# An antibody Fv against acylphosphatase

The target was acylphosphatase from Eubacteriales: MSEIIRVHLNFKGYVQGVGFRYTAYHTAIMYGLTGWVKNEWNGSVTVEAQGNPAAIDMFIQKVKDGRFIEVLDMTKATIPLEDESSFQIRY

The starting Fv, numbered sequentially along each chain, was: VH: EVQLVESGGGLVQPGGSLRLSCAASGFTYEEDSMHWVRQAPGKGLEWVARINRKGGRTRYADSVKGRFTISADTSKNTAYLQMNSLRAEDTAVYYCSRINDDTPTGMEVWGQGTLVTVSS VL: DIQMTQSPSSLSASVGDRVTITCRASQDVDIWLAWYQQKPGKAPKLLIYSASTLQSGVPSRFSGSRSGTDFTLTISSLQPEDFATYYCQQDKSSSLTFGQGTKVEIK

Co-folded model of the target and the binder:
């Protein structure tokens, strides 16, 4: 039993059109996280991820190391928890 | 169906220049990257350069940096390889290929190749 | 750059043999390893992508596997049309690299 937090992440760089959303989806399922990932019209990618803090940190490292992905900047903020059971790709 | 056709190969002297073209027919995606891969006679495959359709991001093999420039004209569905300061070791068949960077696939589509010979 | 070391450089085999070709990456490439087949005078043909996923239209006798940075292409029962040169390629990095190739010859 571990604490649960929710974070808002924004990734900037070469992050769209490089399989980021599918990498995030697969990685979130692997680490038992809920939330969502979305491409933003400004070229960034936003993730909300909820779960164990260590799992969230591993998720961040894994997506940064994804195929063709080059993260140049990232923001992270803790946000209120949500009642959800899945991780989804939003459009 | 996507088809790729290379052109512009030929005989050129060392120190010379040549421009290769890769014309794509069929639909393209903004997530596509276009690649040049070369093969010297009797040798293996060597990746040369890539360009992303969206944003025009480029990458080059160390062996060609500073001498080759990859570019694209999206209105003509064509990628180019400008080859300057050519050397004998640049002699090869040059293939173009495509990857959709947003999918897990590899180089599914290849052209027929165009021969570049660099000789005195 | 990520170096791909492919082995053997050549092998001789008979129709019906099980053939195994290995490829080692100099650093972690996750699953982003593809296998290509090339016959003389022809462009390469994609066989396997994402280490183990068979490309559409490729016979099921071809398979790929991964153990860490070691990748294997297996042909379960070699056919006459399989005599060719095989290349691995990492496409994890934006600077792609190929292995040196493995020539599969008839014994």
């Amino acid at each position: 039993m571990s604490e649960i937090i929710r974070v808002h992440l924004n990734f900037k760089g070469y992050v769209q059109g490089v399989g980021f959303r599918y990498t995030a989806y697969h990685t979130a399922i692997m680490y038992g996280l809920t939330g969502w990932v979305k491409n933003e019209w400004n070229g960034s990618v936003t993730v909300e991820a909820q779960g164990n803090p260590a799992a969230i940190d591993m998720f961040i490292q894994k997506v940064k190391d994804g195929r063709f992905i080059e993260v140049l900047d990232m923001t992270k903020a803790t946000i209120p928890l949500e009642d959800e059971s899945s991780f989804q790709i939003r459009y | 169906e996507v088809q790729l056709v290379e052109s512009g190969g030929g005989l050129v002297q060392p120190g010379g220049s040549l421009r290769l073209s890769c014309a794509a027919s069929g639909f393209t995606y903004e997530e596509d990257s276009m690649h040049w891969v070369r093969q010297a006679p009797g040798k293996g495959l060597e990746w040369v350069a890539r360009i992303n359709r969206k944003g025009g991001r480029t990458r080059y093999a160390d062996s060609v940096k500073g001498r080759f420039t990859i570019s694209a004209d999206t209105s003509k569905n064509t990628a180019y390889l400008q080859m300057n300061s050519l050397r004998a070791e640049d002699t090869a068949v040059y293939y173009c290929s495509r990857i959709n960077d947003d999918t897990p696939t590899g180089m599914e589509v290849w052209g027929q190749g165009t021969l570049v010979t660099v000789s005195s | 750059d990520i170096q791909m070391t492919q082995s053997p450089s050549s092998l001789s085999a008979s129709v019906g043999d099980r053939v195994t070709i290995t490829c080692r990456a100099s650093q972690d490439v996750d699953i982003w390893l593809a296998w290509y087949q090339q016959k003389p005078g022809k462009a390469p043909k994609l066989l396997i992508y994402s280490a183990s996923t068979l490309q559409s239209g490729v016979p099921s006798r071809f398979s790929g596997s991964r153990s860490g940075t070691d990748f294997t292409l297996t042909i379960s029962s070699l056919q006459p049309e399989d005599f060719a040169t095989y290349y691995c390629q990492q496409d994890k990095s934006s600077s792609l690299t190929f292995g040196q190739g493995t020539k599969v010859e008839i014994k």

All structures and changes in binding described here were computed, not measured.

## CDR-L3 and the heavy-chain loops

The first mutant, light-chain K92Y with S94Y, was predicted to weaken binding greatly. Light-chain Lys92 had made a salt bridge with target Asp65 and hydrogen bonds to the target backbone, whereas Ser94 had only grazed the surface. The mutant could not be placed with confidence. Losing the lysine was a plausible cause, though either tyrosine may have been too bulky.

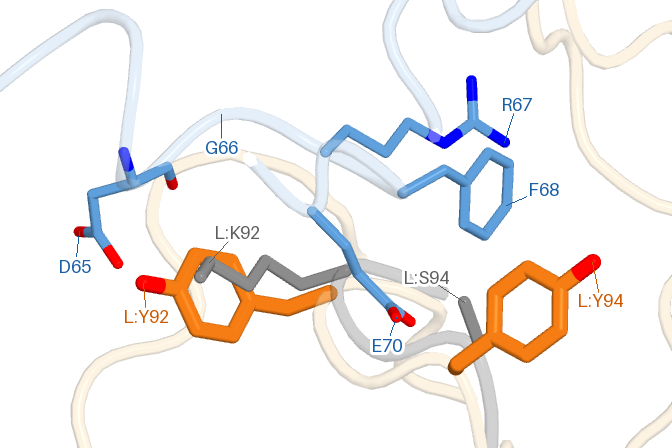
Light-chain K92Y and S94Y, overlaid on the earlier pose near target Asp65, Phe68 and Glu70, with old side chains gray, new ones orange and target residues blue. In every panel, a dashed line is a polar contact in that particular model; the description keeps to bonds found in a majority of the models.

Heavy-chain R59K, D101L and P104M were together expected to hurt. Lys59 kept the positive charge but lost the arginine's salt bridge to target Glu70. Leu101 lay against target Val18 and Phe68 as the aspartate had, and Met104 reached target Tyr22, which apparently did not make up for the losses.

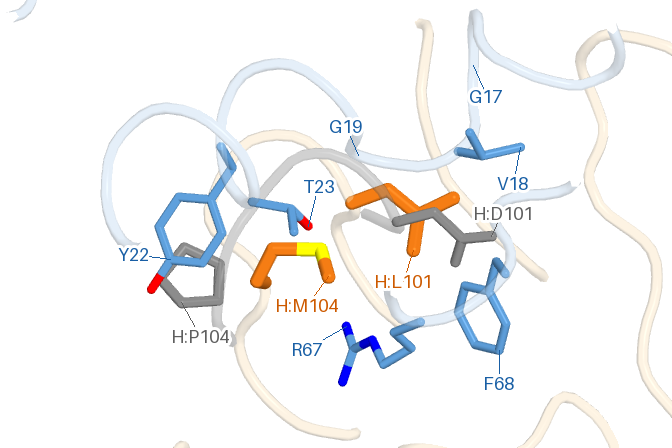
Heavy-chain D101L and P104M near target Val18, Tyr22 and Phe68, with the old binder overlaid on the new pose.

Pairing heavy-chain K54L with D101S was predicted to boost binding, and this mutant became the incumbent. Leu54 traded a hydrogen bond to target Gln16 for packing against Gln16 and Gly17, while Ser101 stayed on target Val18 and Phe68. Heavy-chain Glu30 gained a salt bridge to target Arg21 as Asp102 lost its own, and heavy-chain Glu31 gained hydrogen bonds to the target backbone. Shedding two charges may have suited this uncharged target loop.

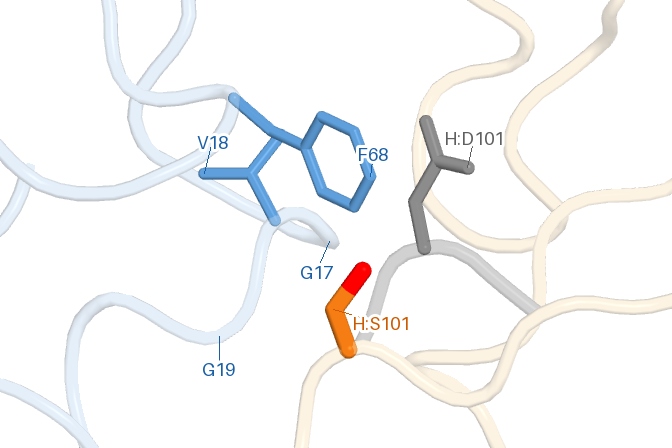
Heavy-chain D101S beside target Gly17, Val18, Gly19 and Phe68.

A mutant with heavy-chain E30D and N52S was far inferior by the score. The shorter Asp30 no longer bridged to target Arg21, and position 52 remained on the fringe of the contact. Heavy-chain Leu54 and Ser101 each lost some packing too, suggesting a disturbance beyond the swapped residues.

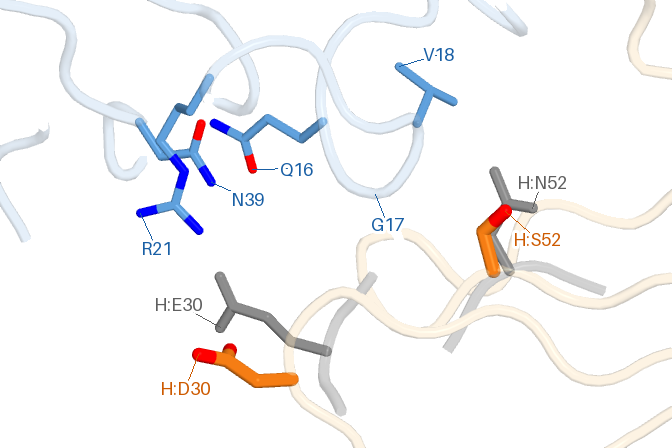
Heavy-chain E30D and N52S near target Gln16, Gly17 and Arg21.

Heavy-chain G55R with R57Y left predicted binding about the same, so the incumbent stayed. Arg55 reached target Gln16, which the glycine had not, and Tyr57 added target Val18 to the existing contact with Tyr14. Losses elsewhere, including the salt bridge from heavy-chain Glu30 to target Arg21, may have cancelled these gains.

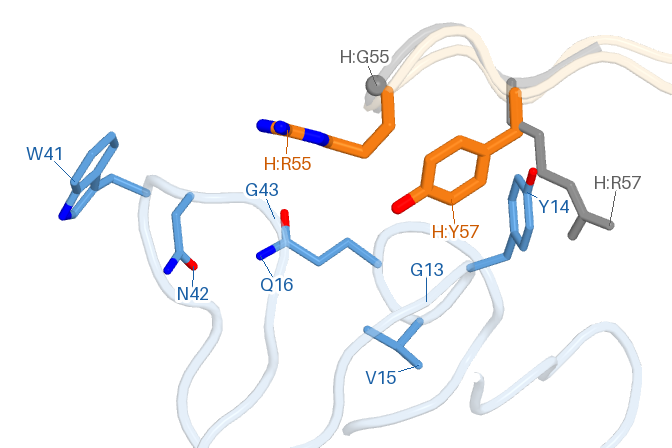
Heavy-chain G55R and R57Y near target Tyr14 and Gln16.

Combining heavy-chain P104G with light-chain K92N and S93K was predicted to diminish binding sharply. Lys92 had shared a main-chain hydrogen bond with target Phe68, while the other two positions only brushed the target. No reliable pose emerged to explain the result, but this was the second large setback involving Lys92.

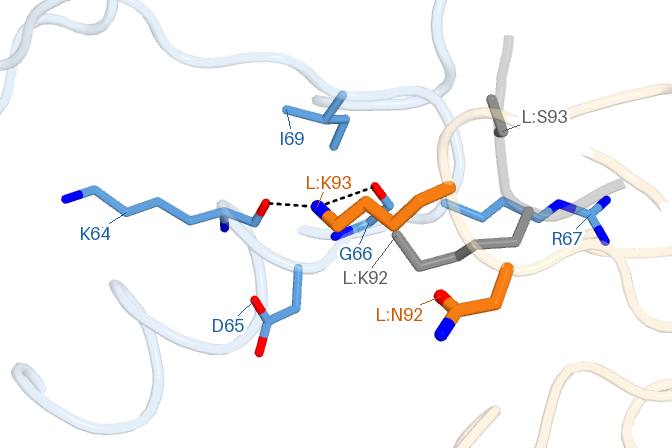
Light-chain K92N and S93K beside target Asp65, Gly66 and Arg67.

## CDR-H3 and its neighbours near target Arg21, Tyr22 and Phe68

The heavy-chain swaps S101T and D102E were expected to hurt. Thr101 kept the serine's packing and added a hydrogen bond to the backbone of target Gly19, while Glu102 left target Tyr22 for a salt bridge with Arg21. Heavy-chain Glu31, however, lost its bonds to the backbone of target Gly17 and Val18, so the new contacts may have displaced more useful ones.

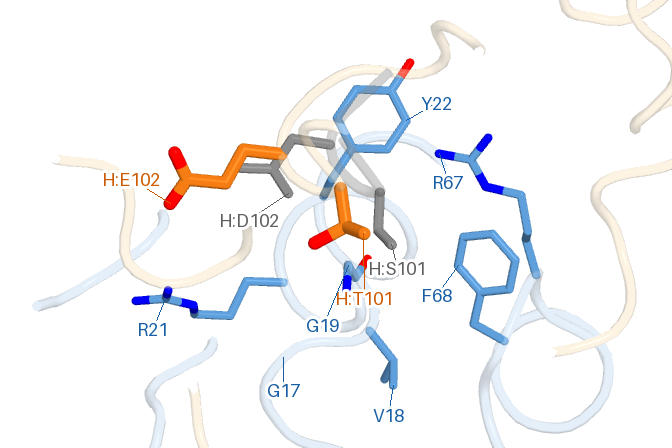
Heavy-chain S101T and D102E near target Gly19, Arg21 and Tyr22.

With heavy-chain R57G, D102W and P104I, binding was predicted to weaken. Trp102 moved off target Tyr22 and spread over Arg21, Ile89 and Tyr91, and Ile104 settled against target Tyr22. But Gly57 had no side chain to lay on target Tyr14, and heavy-chain Leu54 came away from target Gln16 and Gly17. Extra bulk in CDR-H3 seemed a poor exchange for CDR-H2 packing.

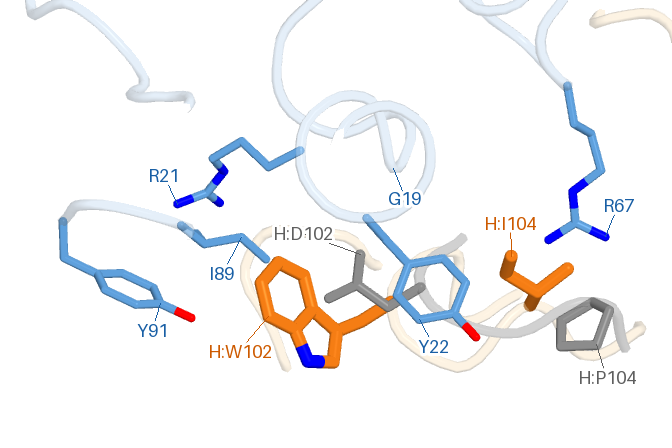
Heavy-chain D102W and P104I near target Arg21, Tyr22, Ile89 and Tyr91.

The mutant carrying heavy-chain L54F, D102E and T103D was inferior by the score. Glu102 again bridged to target Arg21 and also hydrogen-bonded to target Tyr91. Phe54 held none of the leucine's contacts, and position 103 lost its main-chain bond to target Arg67. The aromatic ring may have fitted poorly where leucine had sat.

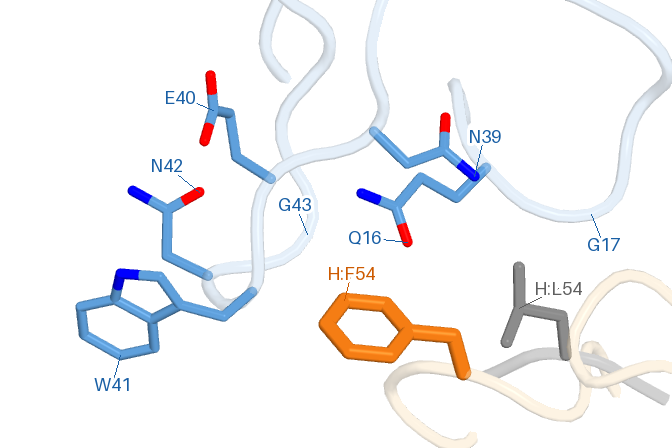
Heavy-chain L54F near target Gln16, Gly17 and Trp41.

Heavy-chain S101F with light-chain L96F was expected to hurt badly. Both rings touched target Phe68, and Phe101 also covered target Gly17 and Val18. Yet heavy-chain Ile99 lost its hold on Phe68, and heavy-chain Thr103 and Thr105 lost their main-chain bonds to target Arg67. The added bulk probably pushed CDR-H3 out of position.

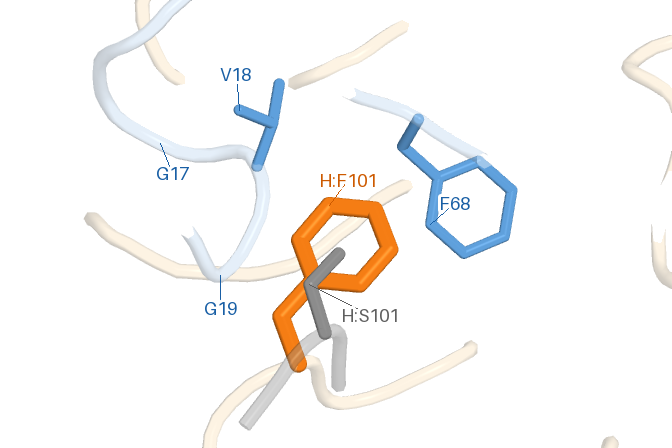
Heavy-chain S101F beside target Gly17, Val18 and Phe68.

## The heavy chain along target Tyr14 to Arg21

Together, heavy-chain E30D, R57Y and I99L were predicted to diminish binding greatly. The swapped residues' contacts did not explain this: Asp30 kept the bridge to target Arg21, Leu99 stayed on target Phe68, and Tyr57 added contacts with target Val18 and Phe68. The cost may have lain elsewhere, since heavy-chain Leu54, Ser101 and Thr103 all lost interactions.

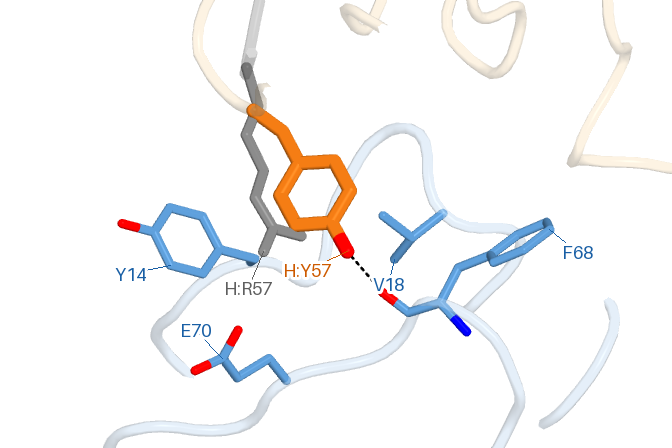
Heavy-chain R57Y near target Tyr14, Val18, Phe68 and Glu70.

Heavy-chain E31D, R57Y and I99L gave a mutant that was far inferior by the score. Glu31 had bonded to the backbone of target Gly17, Val18 and Gly19 and paired with Arg21, while Arg57 and Ile99 had rested on target Tyr14 and Phe68. The modelled pose was too uncertain to show which contacts survived.

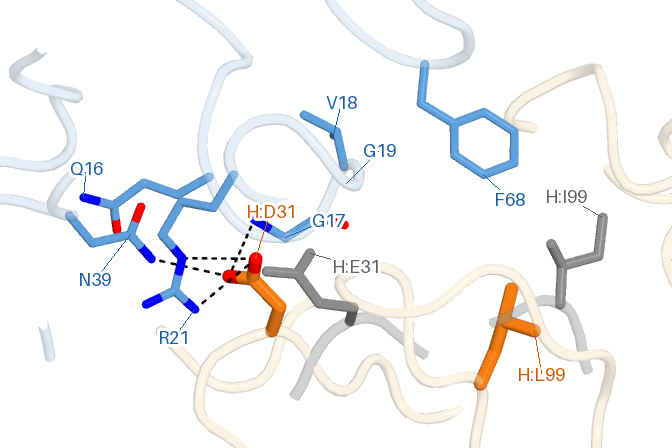
Heavy-chain E31D and I99L near target Gly17, Arg21 and Phe68.

Introducing heavy-chain E31Y, R57I and S101F was predicted to weaken binding severely. Again there was no dependable pose. Tyr31 removed the carboxylate that had engaged the target backbone and Arg21, and Phe101 put a ring where a small residue had sat. Either could have contributed, as could Ile57 facing target Tyr14.

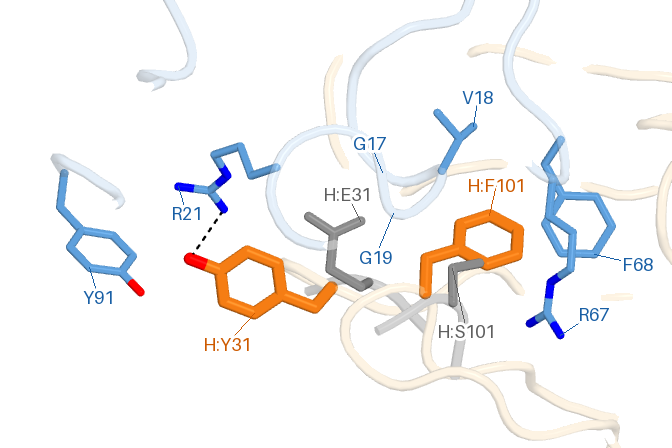
Heavy-chain E31Y and S101F near target Gly17, Val18, Arg21 and Phe68.

Heavy-chain E31D, N52T and R57Y were predicted to strengthen binding, and all three entered the incumbent. Asp31 retained the salt bridge to target Arg21 and the bond to Gly19's backbone, packing against Gly17 and Gly19. Tyr57 lay on target Tyr14, and Thr52 made only glancing contact. Light-chain Lys92 regained its bridge to target Asp65, light-chain Leu96 met target Phe68, and heavy-chain Asn100 bonded to target Arg67 as heavy-chain Thr103 let go. E31D and R57Y had fared poorly alongside I99L, which suggested that Leu99 was harmful, Thr52 helpful, or both.

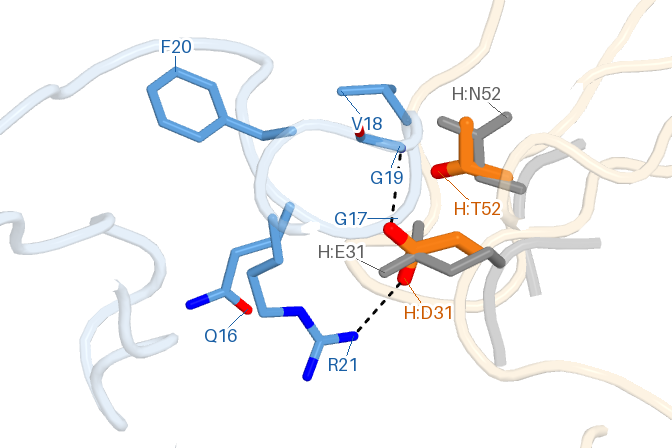
Heavy-chain E31D and N52T beside target Gly17, Gly19 and Arg21.

## Both chains around target Tyr22, Arg67 and Glu70

Heavy-chain T103P with light-chain W32Y and S52D was expected to help, making this mutant the incumbent. Pro103 packed against target Tyr22, whereas the threonine had no longer held a stable contact. Tyr32 lay on target Arg67 as the tryptophan had, and light-chain position 52 stayed clear of the target. Proline against an aromatic ring, perhaps with a stiffer loop, offered a plausible explanation, though no swap was tested alone.

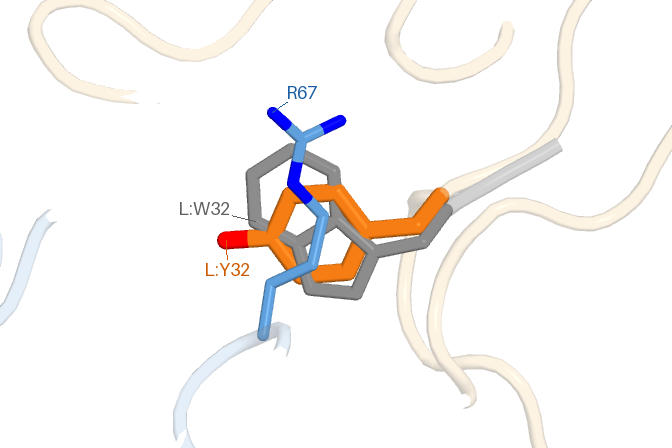
Light-chain W32Y beside target Arg67.

With heavy-chain T52S, N100D and S101N, binding was predicted to diminish steeply. The contacts gave no clear reason. Ser52 still skimmed target Gly17 and Val18, Asp100 kept the main-chain bond to target Arg67, and Asn101 even added contacts with target Arg67 and Phe68.

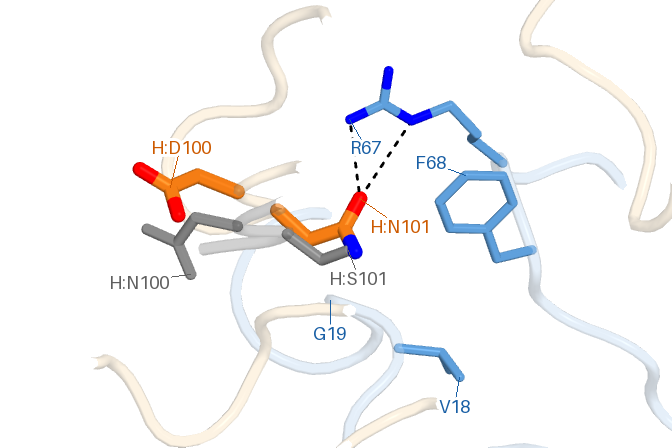
Heavy-chain N100D and S101N near target Val18, Arg67 and Phe68.

The heavy-chain pair R59I and P104L was far inferior by the score. Ile59 gave up both the salt bridge to target Glu70 and the packing against Tyr14, while Leu104 kept target Tyr22 and added Arg67. As with R59K, the lost bridge was a likely cause, although Pro104 was replaced in both mutants.

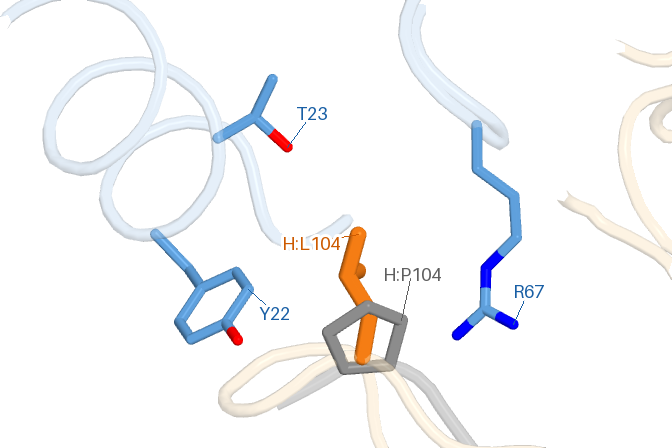
Heavy-chain P104L near target Tyr22, Thr23 and Arg67.

Light-chain S93V, S94G and L96S were predicted to weaken binding. None of the new residues stayed in touch with the target, so Ser94's hydrogen bond to target Glu70 and Leu96's packing against target Phe68 disappeared. Heavy-chain Arg50 and light-chain Asp91 picked up contact with Phe68, seemingly without covering the loss.

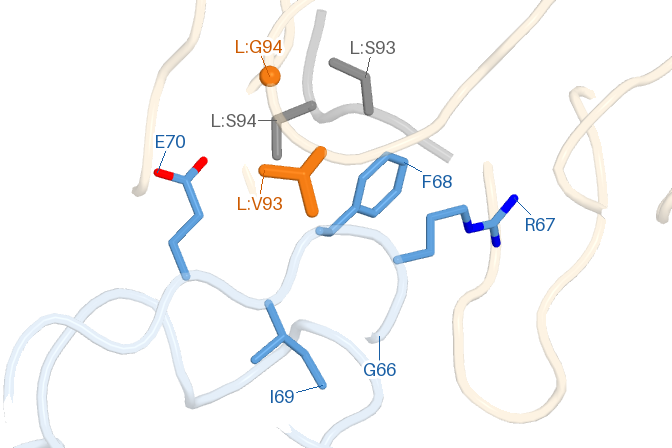
Light-chain S93V and S94G near target Phe68 and Glu70.

## The whole interface

The best design carried heavy-chain E31D, N52T, K54L, R57Y, D101S and T103P with light-chain W32Y and S52D, and was far superior to the starting Fv by the score.

Its sequence was: VH: EVQLVESGGGLVQPGGSLRLSCAASGFTYEDDSMHWVRQAPGKGLEWVARITRLGGYTRYADSVKGRFTISADTSKNTAYLQMNSLRAEDTAVYYCSRINSDPPTGMEVWGQGTLVTVSS VL: DIQMTQSPSSLSASVGDRVTITCRASQDVDIYLAWYQQKPGKAPKLLIYSADTLQSGVPSRFSGSRSGTDFTLTISSLQPEDFATYYCQQDKSSSLTFGQGTKVEIK

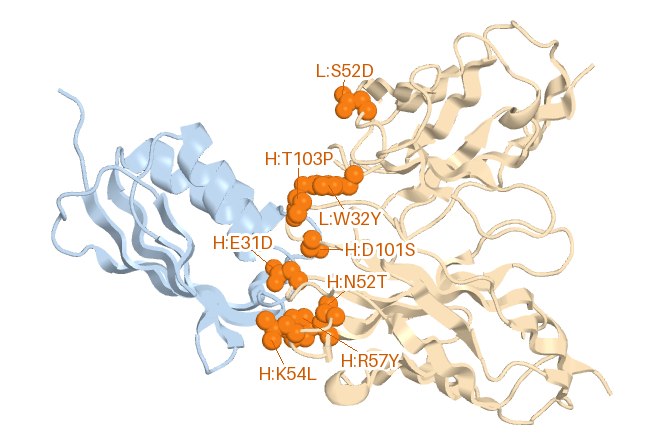
The final complex, with the target pale blue, the binder pale orange and side chains that differ from the start as orange spheres.

Along target Tyr14 to Arg21, the predictions favored acidic residues in CDR-H1 and close packing from CDR-H2. Heavy-chain Glu30 and Asp31 paired with target Arg21, with Asp31 also bonding to the target backbone. Heavy-chain Leu54 covered target Gln16 and Gly17, while heavy-chain Tyr57 covered target Tyr14 and Val18. A small serine at heavy-chain 101 suited target Val18, and heavy-chain Asp102, Pro103 and Pro104 lay against target Tyr22.

Along target Asp65 to Glu70, they favored complementary charges around an aliphatic contact. Light-chain Lys92 faced target Asp65, and light-chain Asp91 and the aromatic Tyr32 held target Arg67 together with the CDR-H3 backbone. Heavy-chain Arg59 and light-chain Ser94 engaged target Glu70, while heavy-chain Ile99 and light-chain Leu96 packed against target Phe68.

The predictions disfavored every mutant that replaced light-chain Lys92 or Leu96, or heavy-chain Glu30, Arg59, Ile99, Asp102 or Pro104, and every one that put a residue larger than serine into heavy-chain 101. Because swaps came in groups, these were cautions rather than isolated effects. Extra contacts from a larger side chain were a poor guide to predicted binding, especially when neighbouring residues lost theirs.